Client: A lone arginine stands out in the target site, among valines, threonines, serines and aspartates. The target is immunity protein 50 of a polymorphic toxin system, and my binder is a nanobody.

Target: MSTADAYVPNELLSRLVGDRMYSVEFVVTDYVQFRFDGPPTGDGPVTLNCYVWPKVIYDGTIWQEVDLGYADALRKMTPGTVVSTSEQAGSGIRITLDTGVIILHPKTEEVDVEIADLTGFPDHEWMVWRPGEDIFEDLA

Starting nanobody: QVQLQESGGGLVQAGGSLRLSCVASGRSISTDVMVWFRQAPGKERKFVAAIDGDQLYYAESVKGRFTISRDNAKNTVHLQMNSLKPEDTAVYYCHSIDLEYVGFYWGKGTQVTVSS

Backbone model:
């Protein structure tokens, strides 16, 4: 964190490009965690904790948490190589893998305090996404 | 049917250059995430480069030597490979990710062999 630096969407998130998403962890009633490692981030892990359930795109189908098969889609996407990212107001966070897509753009009623955090980079940079802030300013 | 066809591979001496092309048919790739991967025999497929809108991404091993570009008029993505090394020897695959209709497409690959 640095109060001298302006927030730049996708600056930190895009550092995942080239990494392998190698772990999906469901912490029931709390969050889903994704772990990344690879040459850009070293031996890792860099972790993305999602406190709201992302939409998952796998094998031509859009999976939401309530769908039977959601966990299977995530398992079959793993491991996957991150090939691009997007962080944009109105569209949320997208992590595009060669095996599928993870999209975090919750509805207002799905969020309480935090949407997600990204931590574990070697230089100790980190990000927290909250409703009403930054690219999620449209979620009040 | 959506098809991706790579071309431009071949045998080249170390230090040389090659330009790969990936031509898509069956749909427009103008808004896709387009990716090049490569795979050496017995190794896993590895990320090389991607183009997503105006954003360009490169593996560290190819930064400064390879350039990805898109020609929407020809429905084609290119990979310009300069200063080639024997370590670049692999089958190069084009990969298209259609975010609009949620499609994932692979080409059949083109062989690049860099001799010392």
């Amino acid at each position: 964190m640095s109060t001298a630096d302006a927030y730049v969407p996708n600056e930190l998130l895009s550092r995942l490009v080239g990494d392998r998403m190698y772990s999906v962890e469901f912490v029931v009633t709390d969050y889903v965690q994704f772990r990344f490692d690879g040459p850009p981030t070293g031996d890792g892990p860099v972790t993305l904790n999602c406190y709201v359930w992302p939409k998952v795109i796998y094998d031509g189908t859009i999976w939401q948490e309530v769908d039977l098969g959601y966990a299977d889609a995530l398992r079959k996407m793993t491991p996957g190589t991150v090939v691009s990212t997007s962080e944009q107001a109105g569209s949320g966070i997208r992590i595009t893998l060669d095996t599928g897509v993870i999209i975090l753009h919750p509805k207002t009623e799905e969020v309480d305090v935090e949407i997600a955090d990204l931590t574990g980079f070697p230089d100790h940079e980190w990000m927290v996404w909250r409703p009403g802030e930054d690219i999620f300013e449209d979620l009040a | 049917q959506v098809q991706l066809q790579e071309s431009g591979g071949g045998l080249v001496q170390a230090g040389g250059s090659l330009r790969l092309s990936c031509v898509a048919s069956g749909r427009s790739i103008s808004t896709d995430v387009m990716v090049w991967f490569r795979q050496a025999p017995g190794k896993e497929r590895k990320f090389v480069a991607a183009i997503d809108g105006d954003q360009l991404y490169y593996a560290e091993s190819v930064k400064g030597r390879f350039t990805i570009s898109r020609d929407n008029a020809k429905n084609t993505v290119h990979l310009q490979m300069n200063s080639l090394k024997p370590e670049d020897t692999a089958v190069y695959y084009c990969h298209s990710i259609d975010l609009e209709y949620v499609g994932f497409y692979w080409g059949k690959g083109t062989q690049v062999t860099v001799s010392s």

Consultant: That is target Arg94, numbering sequentially along each chain rather than by an antibody scheme. All structures and outcomes here are computed predictions, not measurements. Each variant is made from the baseline, the best design so far, and compared with it.

Client: In the nanobody's CDR1, Val33 grazes target Val83, Ser84 and Arg94. In CDR2, Asp52 hydrogen-bonds to that serine and forms a salt bridge with the arginine. Is Val33Leu with Asp52Lys worth synthesizing for tighter binding?

Consultant: No, it is predicted to bind far worse, with no reliable placement on the target. Lysine would put a positive charge beside the arginine, and leucine may crowd the site, but their effects cannot be separated.

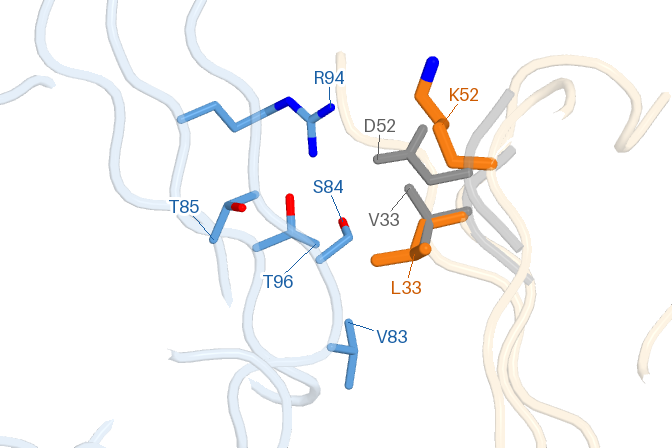
Val33Leu and Asp52Lys overlaid on the earlier pose near target Ser84 and Arg94, with old side chains gray, new ones orange and target residues blue. Only one of the repeated predictions is pictured each time, with dashes for its possible hydrogen bonds; the text follows the consensus of the predictions, so the two can differ.

Client: CDR2's Tyr57 lies against target Val17 and Ser84 and hydrogen-bonds to the Thr85 backbone, while CDR3's Ile97 touches target Thr96. True or false: Tyr57Arg with Ile97Asn would outperform the baseline.

Consultant: False, it is predicted to underperform. The arginine keeps target Val17 and hydrogen-bonds to Ser14, but loses Ser84 and Thr85. The asparagine still touches target Thr96 and bonds to the Leu97 backbone. These new polar contacts apparently fail to replace what is lost.

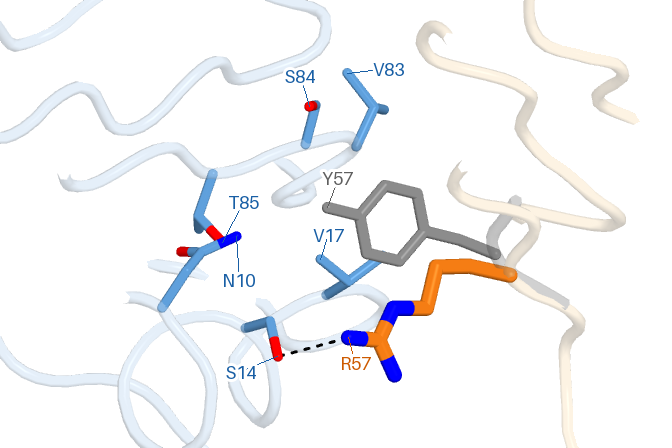
Tyr57Arg beside target Ser14, Val17, Ser84 and Thr85.

Client: Would Asp52His alone, replacing the partner of target Ser84 and Arg94, compromise the nanobody's hold?

Consultant: Yes, the predicted hold weakens. Histidine keeps the hydrogen bond to the serine but loses the salt bridge, suggesting that the negative charge matters.

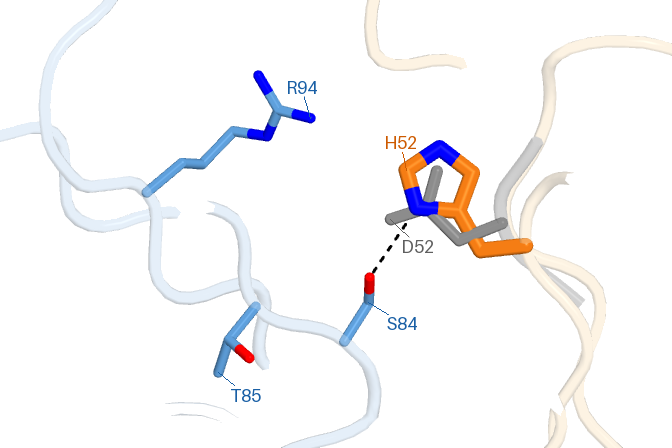
Asp52His beside target Ser84, Thr85 and Arg94.

Client: CDR1's Val35 rests on target Val83. If we introduce Val35Leu with Asp52Ala, at the salt bridge, should we expect improvement?

Consultant: No, expect a steep decline, with no dependable model of the complex. Alanine can supply neither the charge nor the hydrogen bond, and leucine may be too large; either could be responsible.

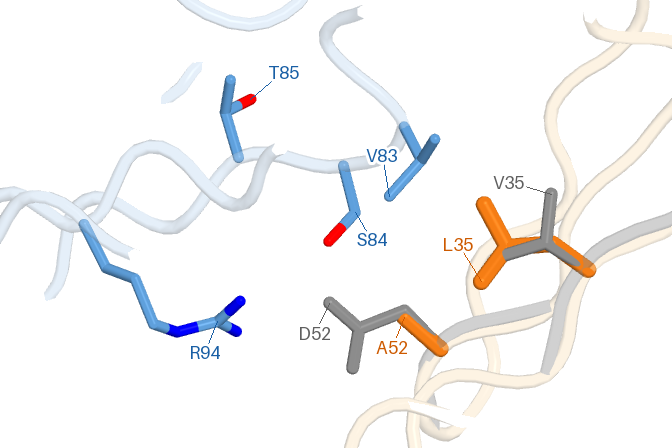
Val35Leu and Asp52Ala overlaid on the earlier pose near target Val83, Ser84 and Arg94.

Client: True or false: Tyr57Gln, replacing the ring that spans target Val17, Ser84 and Thr85, would favor binding.

Consultant: False; it is predicted to disfavor binding. Glutamine retains only the valine contact, and the nanobody's Phe47 loses touch with target Gly18. A flexible amide probably cannot cover the same surface as the ring.

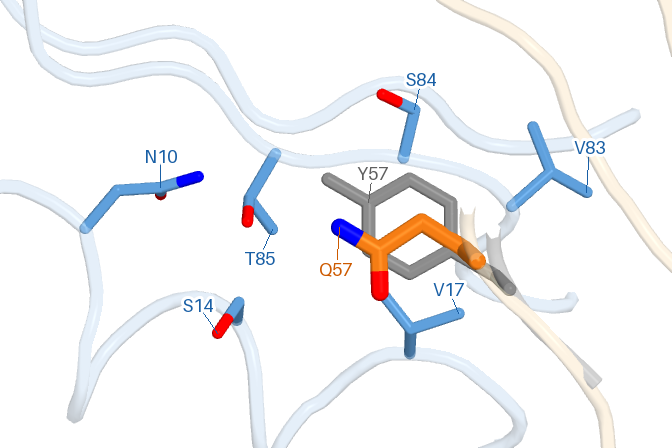
Tyr57Gln beside target Val17, Ser84 and Thr85.

Client: CDR1's Ser28 has no lasting contact with the target. Is Ser28Thr worth making?

Consultant: Probably not; predicted binding looks unchanged. Threonine stays clear of the target too. The nanobody's Tyr57 gains a hydrogen bond to target Asn10, without evident benefit, and the baseline stands.

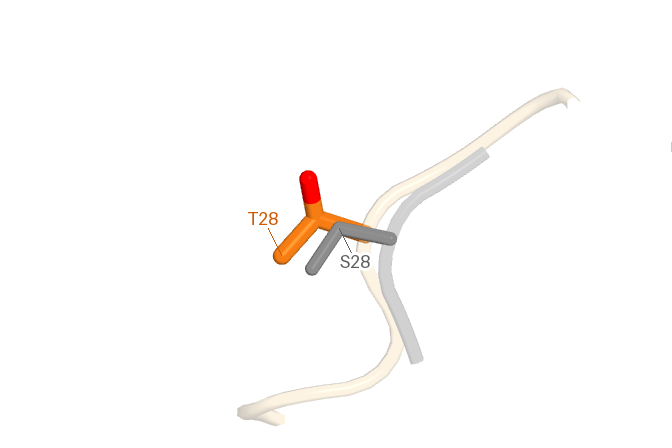
Ser28Thr, with no target residue near enough to draw.

Client: True or false: Asp52Phe with Ile97Pro, changing the contacts to target Ser84, Arg94 and Thr96, would beat the baseline.

Consultant: False, it is predicted to fall far short, and no convincing pose emerges. Phenylalanine exchanges charge for bulk, while proline could distort the CDR3 backbone. Both may contribute.

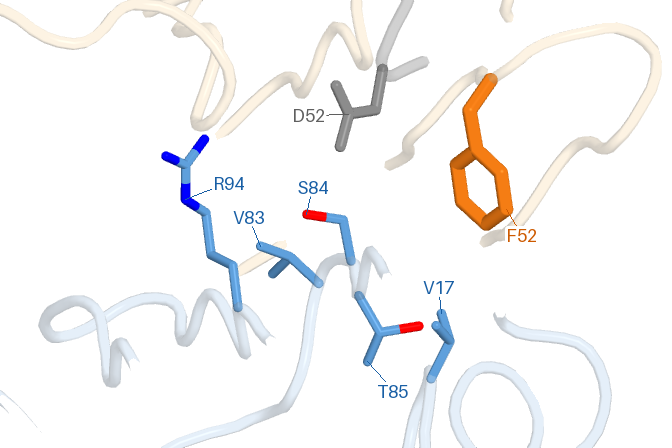
Asp52Phe near target Ser84, Thr85 and Arg94.

Client: CDR2's Leu56 makes no consistent target contact, and Ile97 sits on target Thr96. Would Leu56Ile with Ile97Val compromise the hold?

Consultant: Unlikely; the predicted hold tightens, and both swaps enter the baseline. The new Ile56 remains off the target, Val97 keeps the threonine contact, and the nanobody's Val33 settles against target Ser84. Valine may fit more comfortably, but neither swap is tested alone, and that Ser84 contact also appears in weaker variants.

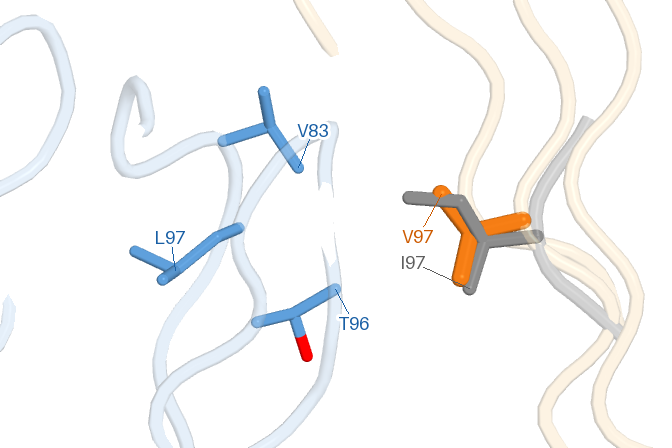
Ile97Val beside target Val83, Thr96 and Leu97.

Client: If we introduce Tyr57Pro, where tyrosine meets target Val17, Ser84 and Thr85, should the binder improve?

Consultant: No, expect a large decline. Proline keeps only Val17. Contacts shift elsewhere, with the nanobody's Val102 reaching target Thr61 and Ile62. Proline lacks the tyrosine's reach and hydroxyl, and may also strain the backbone.

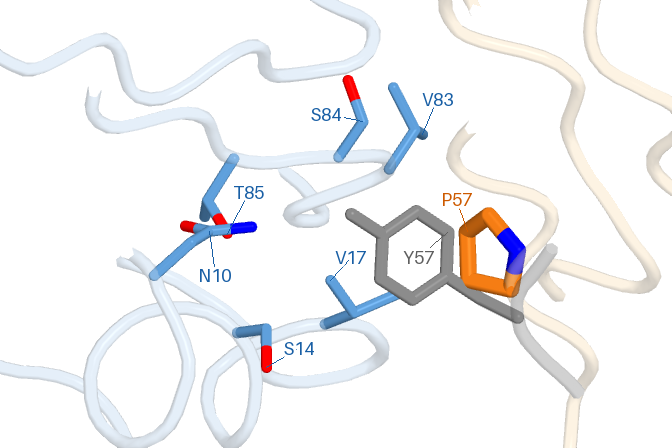
Tyr57Pro beside target Val17, Ser84 and Thr85.

Client: True or false: Tyr57Val, at those same three contacts, would favor binding.

Consultant: False; the prediction strongly disfavors it. Again only target Val17 is retained, and the nanobody's Phe47 loses target Val83. A small hydrophobic group seems insufficient to span this patch.

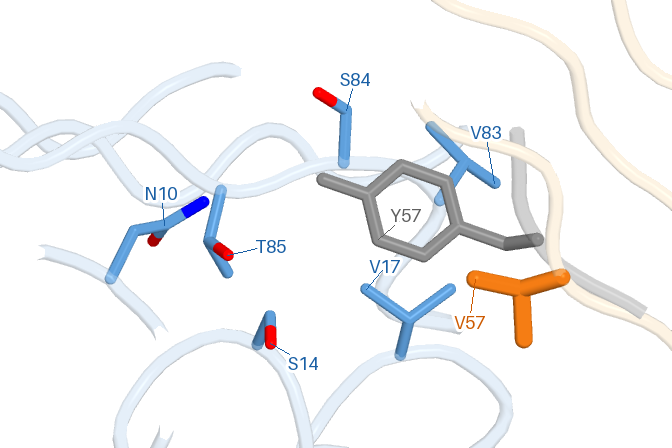
Tyr57Val beside target Val17, Val83, Ser84 and Thr85.

Client: Is Val35Glu, at the contact with target Val83, worth synthesizing?

Consultant: No, predicted binding is much worse, and the nanobody finds no trustworthy placement. Burying a charge against a nonpolar valine is probably costly, and the extra length may crowd it.

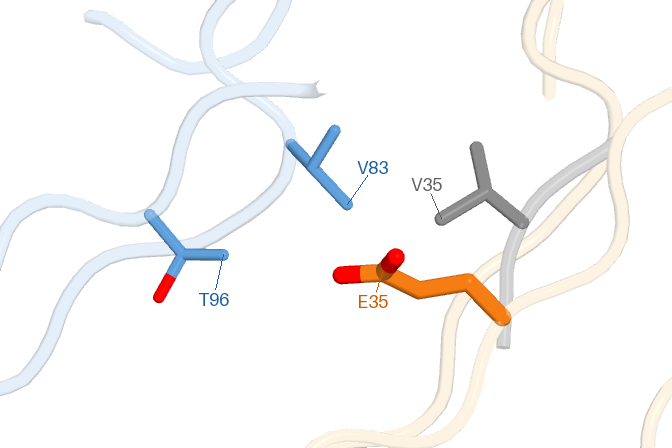
Val35Glu near target Val83 and Thr96.

Client: CDR3's Phe104 covers target Asp98, Thr99, Gly100 and Val101. True or false: Phe104Leu would outperform the baseline.

Consultant: True, it is predicted to do better and becomes the baseline. Leucine touches only target Thr99, so the contacts do not explain the gain. Perhaps the smaller side chain sits more easily against this turn.

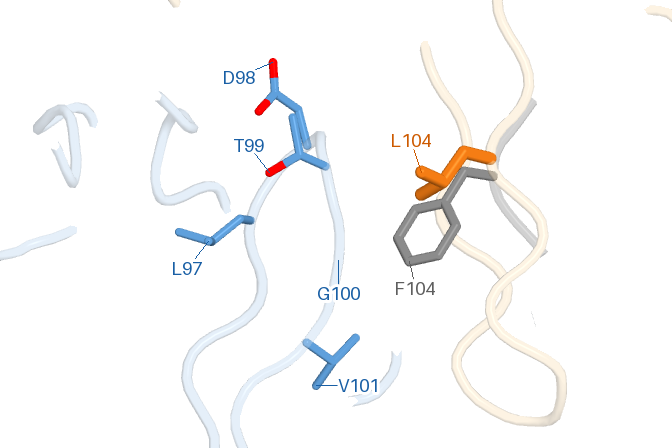
Phe104Leu beside target Asp98, Thr99, Gly100 and Val101.

Client: CDR3's Leu99 leans on target Arg94, and Tyr57 still meets target Val17, Ser84 and Thr85. Would Tyr57Glu with Leu99Thr compromise the hold?

Consultant: Yes, severely, according to the prediction. Glutamate keeps only Val17, and threonine just brushes target Ile57 and Arg94. The nanobody's Asp52 loses its salt bridge, although its Gln55 gains a hydrogen bond to target Asn10. Leucine may help position the arginine, but losing the tyrosine could account for the decline by itself.

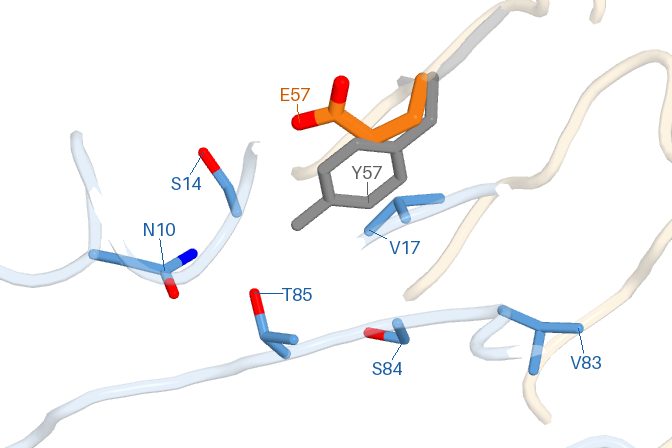
Tyr57Glu beside target Asn10, Val17, Ser84 and Thr85.

Client: CDR3's Val102 touches target Ile57. If we introduce Val102Gly, should we expect improvement?

Consultant: Yes, a large improvement is expected, and the swap joins the baseline. Glycine only skims target Ile57 and Asp59, but the nanobody's neighboring Tyr101 gains a backbone-to-backbone hydrogen bond with target Gly60. The nanobody's Val33 and Leu99 also reach target Thr96. Glycine's small size and flexibility probably let the loop settle closer.

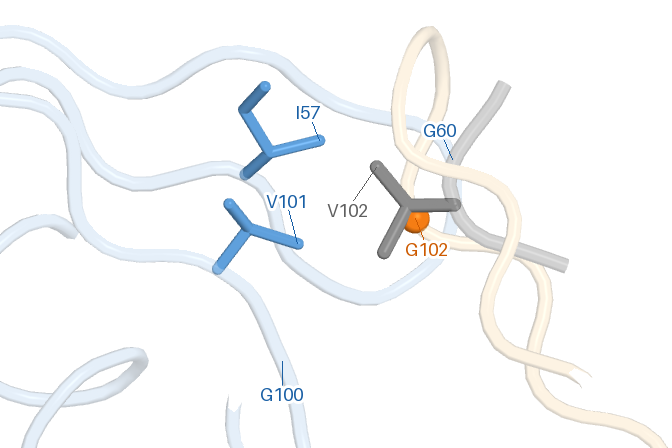
Val102Gly beside target Ile57, Gly60, Gly100 and Val101.

Client: The nanobody's Val33 now nestles against target Ser84 and Thr96. True or false: Val33Trp would favor binding.

Consultant: False; it is predicted to disfavor binding heavily, leaving no credible pose. Tryptophan is probably too bulky for the space that valine fills.

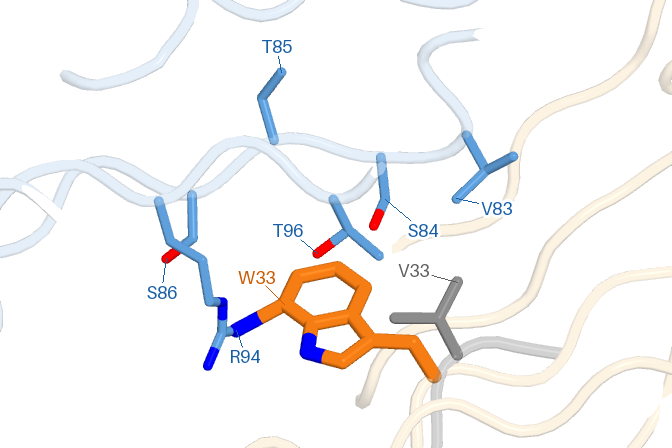
Val33Trp near target Ser84, Arg94 and Thr96.

Client: Which design comes out best overall?

Consultant: The one carrying Leu56Ile, Ile97Val, Phe104Leu and Val102Gly. Its interface is confidently modelled, and it is predicted to bind far better than the starting nanobody.

Final nanobody: QVQLQESGGGLVQAGGSLRLSCVASGRSISTDVMVWFRQAPGKERKFVAAIDGDQIYYAESVKGRFTISRDNAKNTVHLQMNSLKPEDTAVYYCHSVDLEYGGLYWGKGTQVTVSS

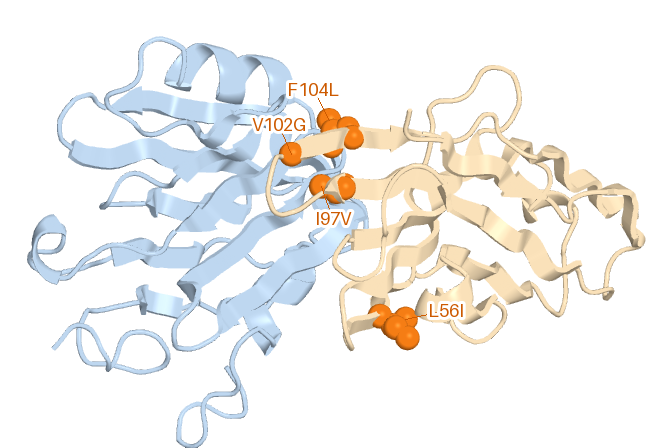
The final complex, with the target pale blue, the nanobody pale orange and side chains that differ from the start as orange spheres.

Client: So what does this target want from a binder?

Consultant: The predictions favor keeping two CDR2 anchors: Asp52, whose carboxylate serves target Arg94 and Ser84, and Tyr57, whose ring and hydroxyl span target Val17, Ser84 and Thr85. Every variant replacing either fares worse.

They also favor compact nonpolar side chains at nanobody positions 33, 35 and 97, facing target Val83, Ser84 and Thr96, with Leu99 against target Arg94. The nanobody's Phe37 and Phe47 cover target Val83, and its His95 bonds to the backbone of target Asp98, though these three go untested.

Further along CDR3, smaller side chains come out ahead: glycine at 102, which seems to permit backbone pairing with target Gly60, and leucine at 104. The predictions argue against great bulk at 33, a negative charge at 35, losing the charge at 52, and trading away the tyrosine at 57.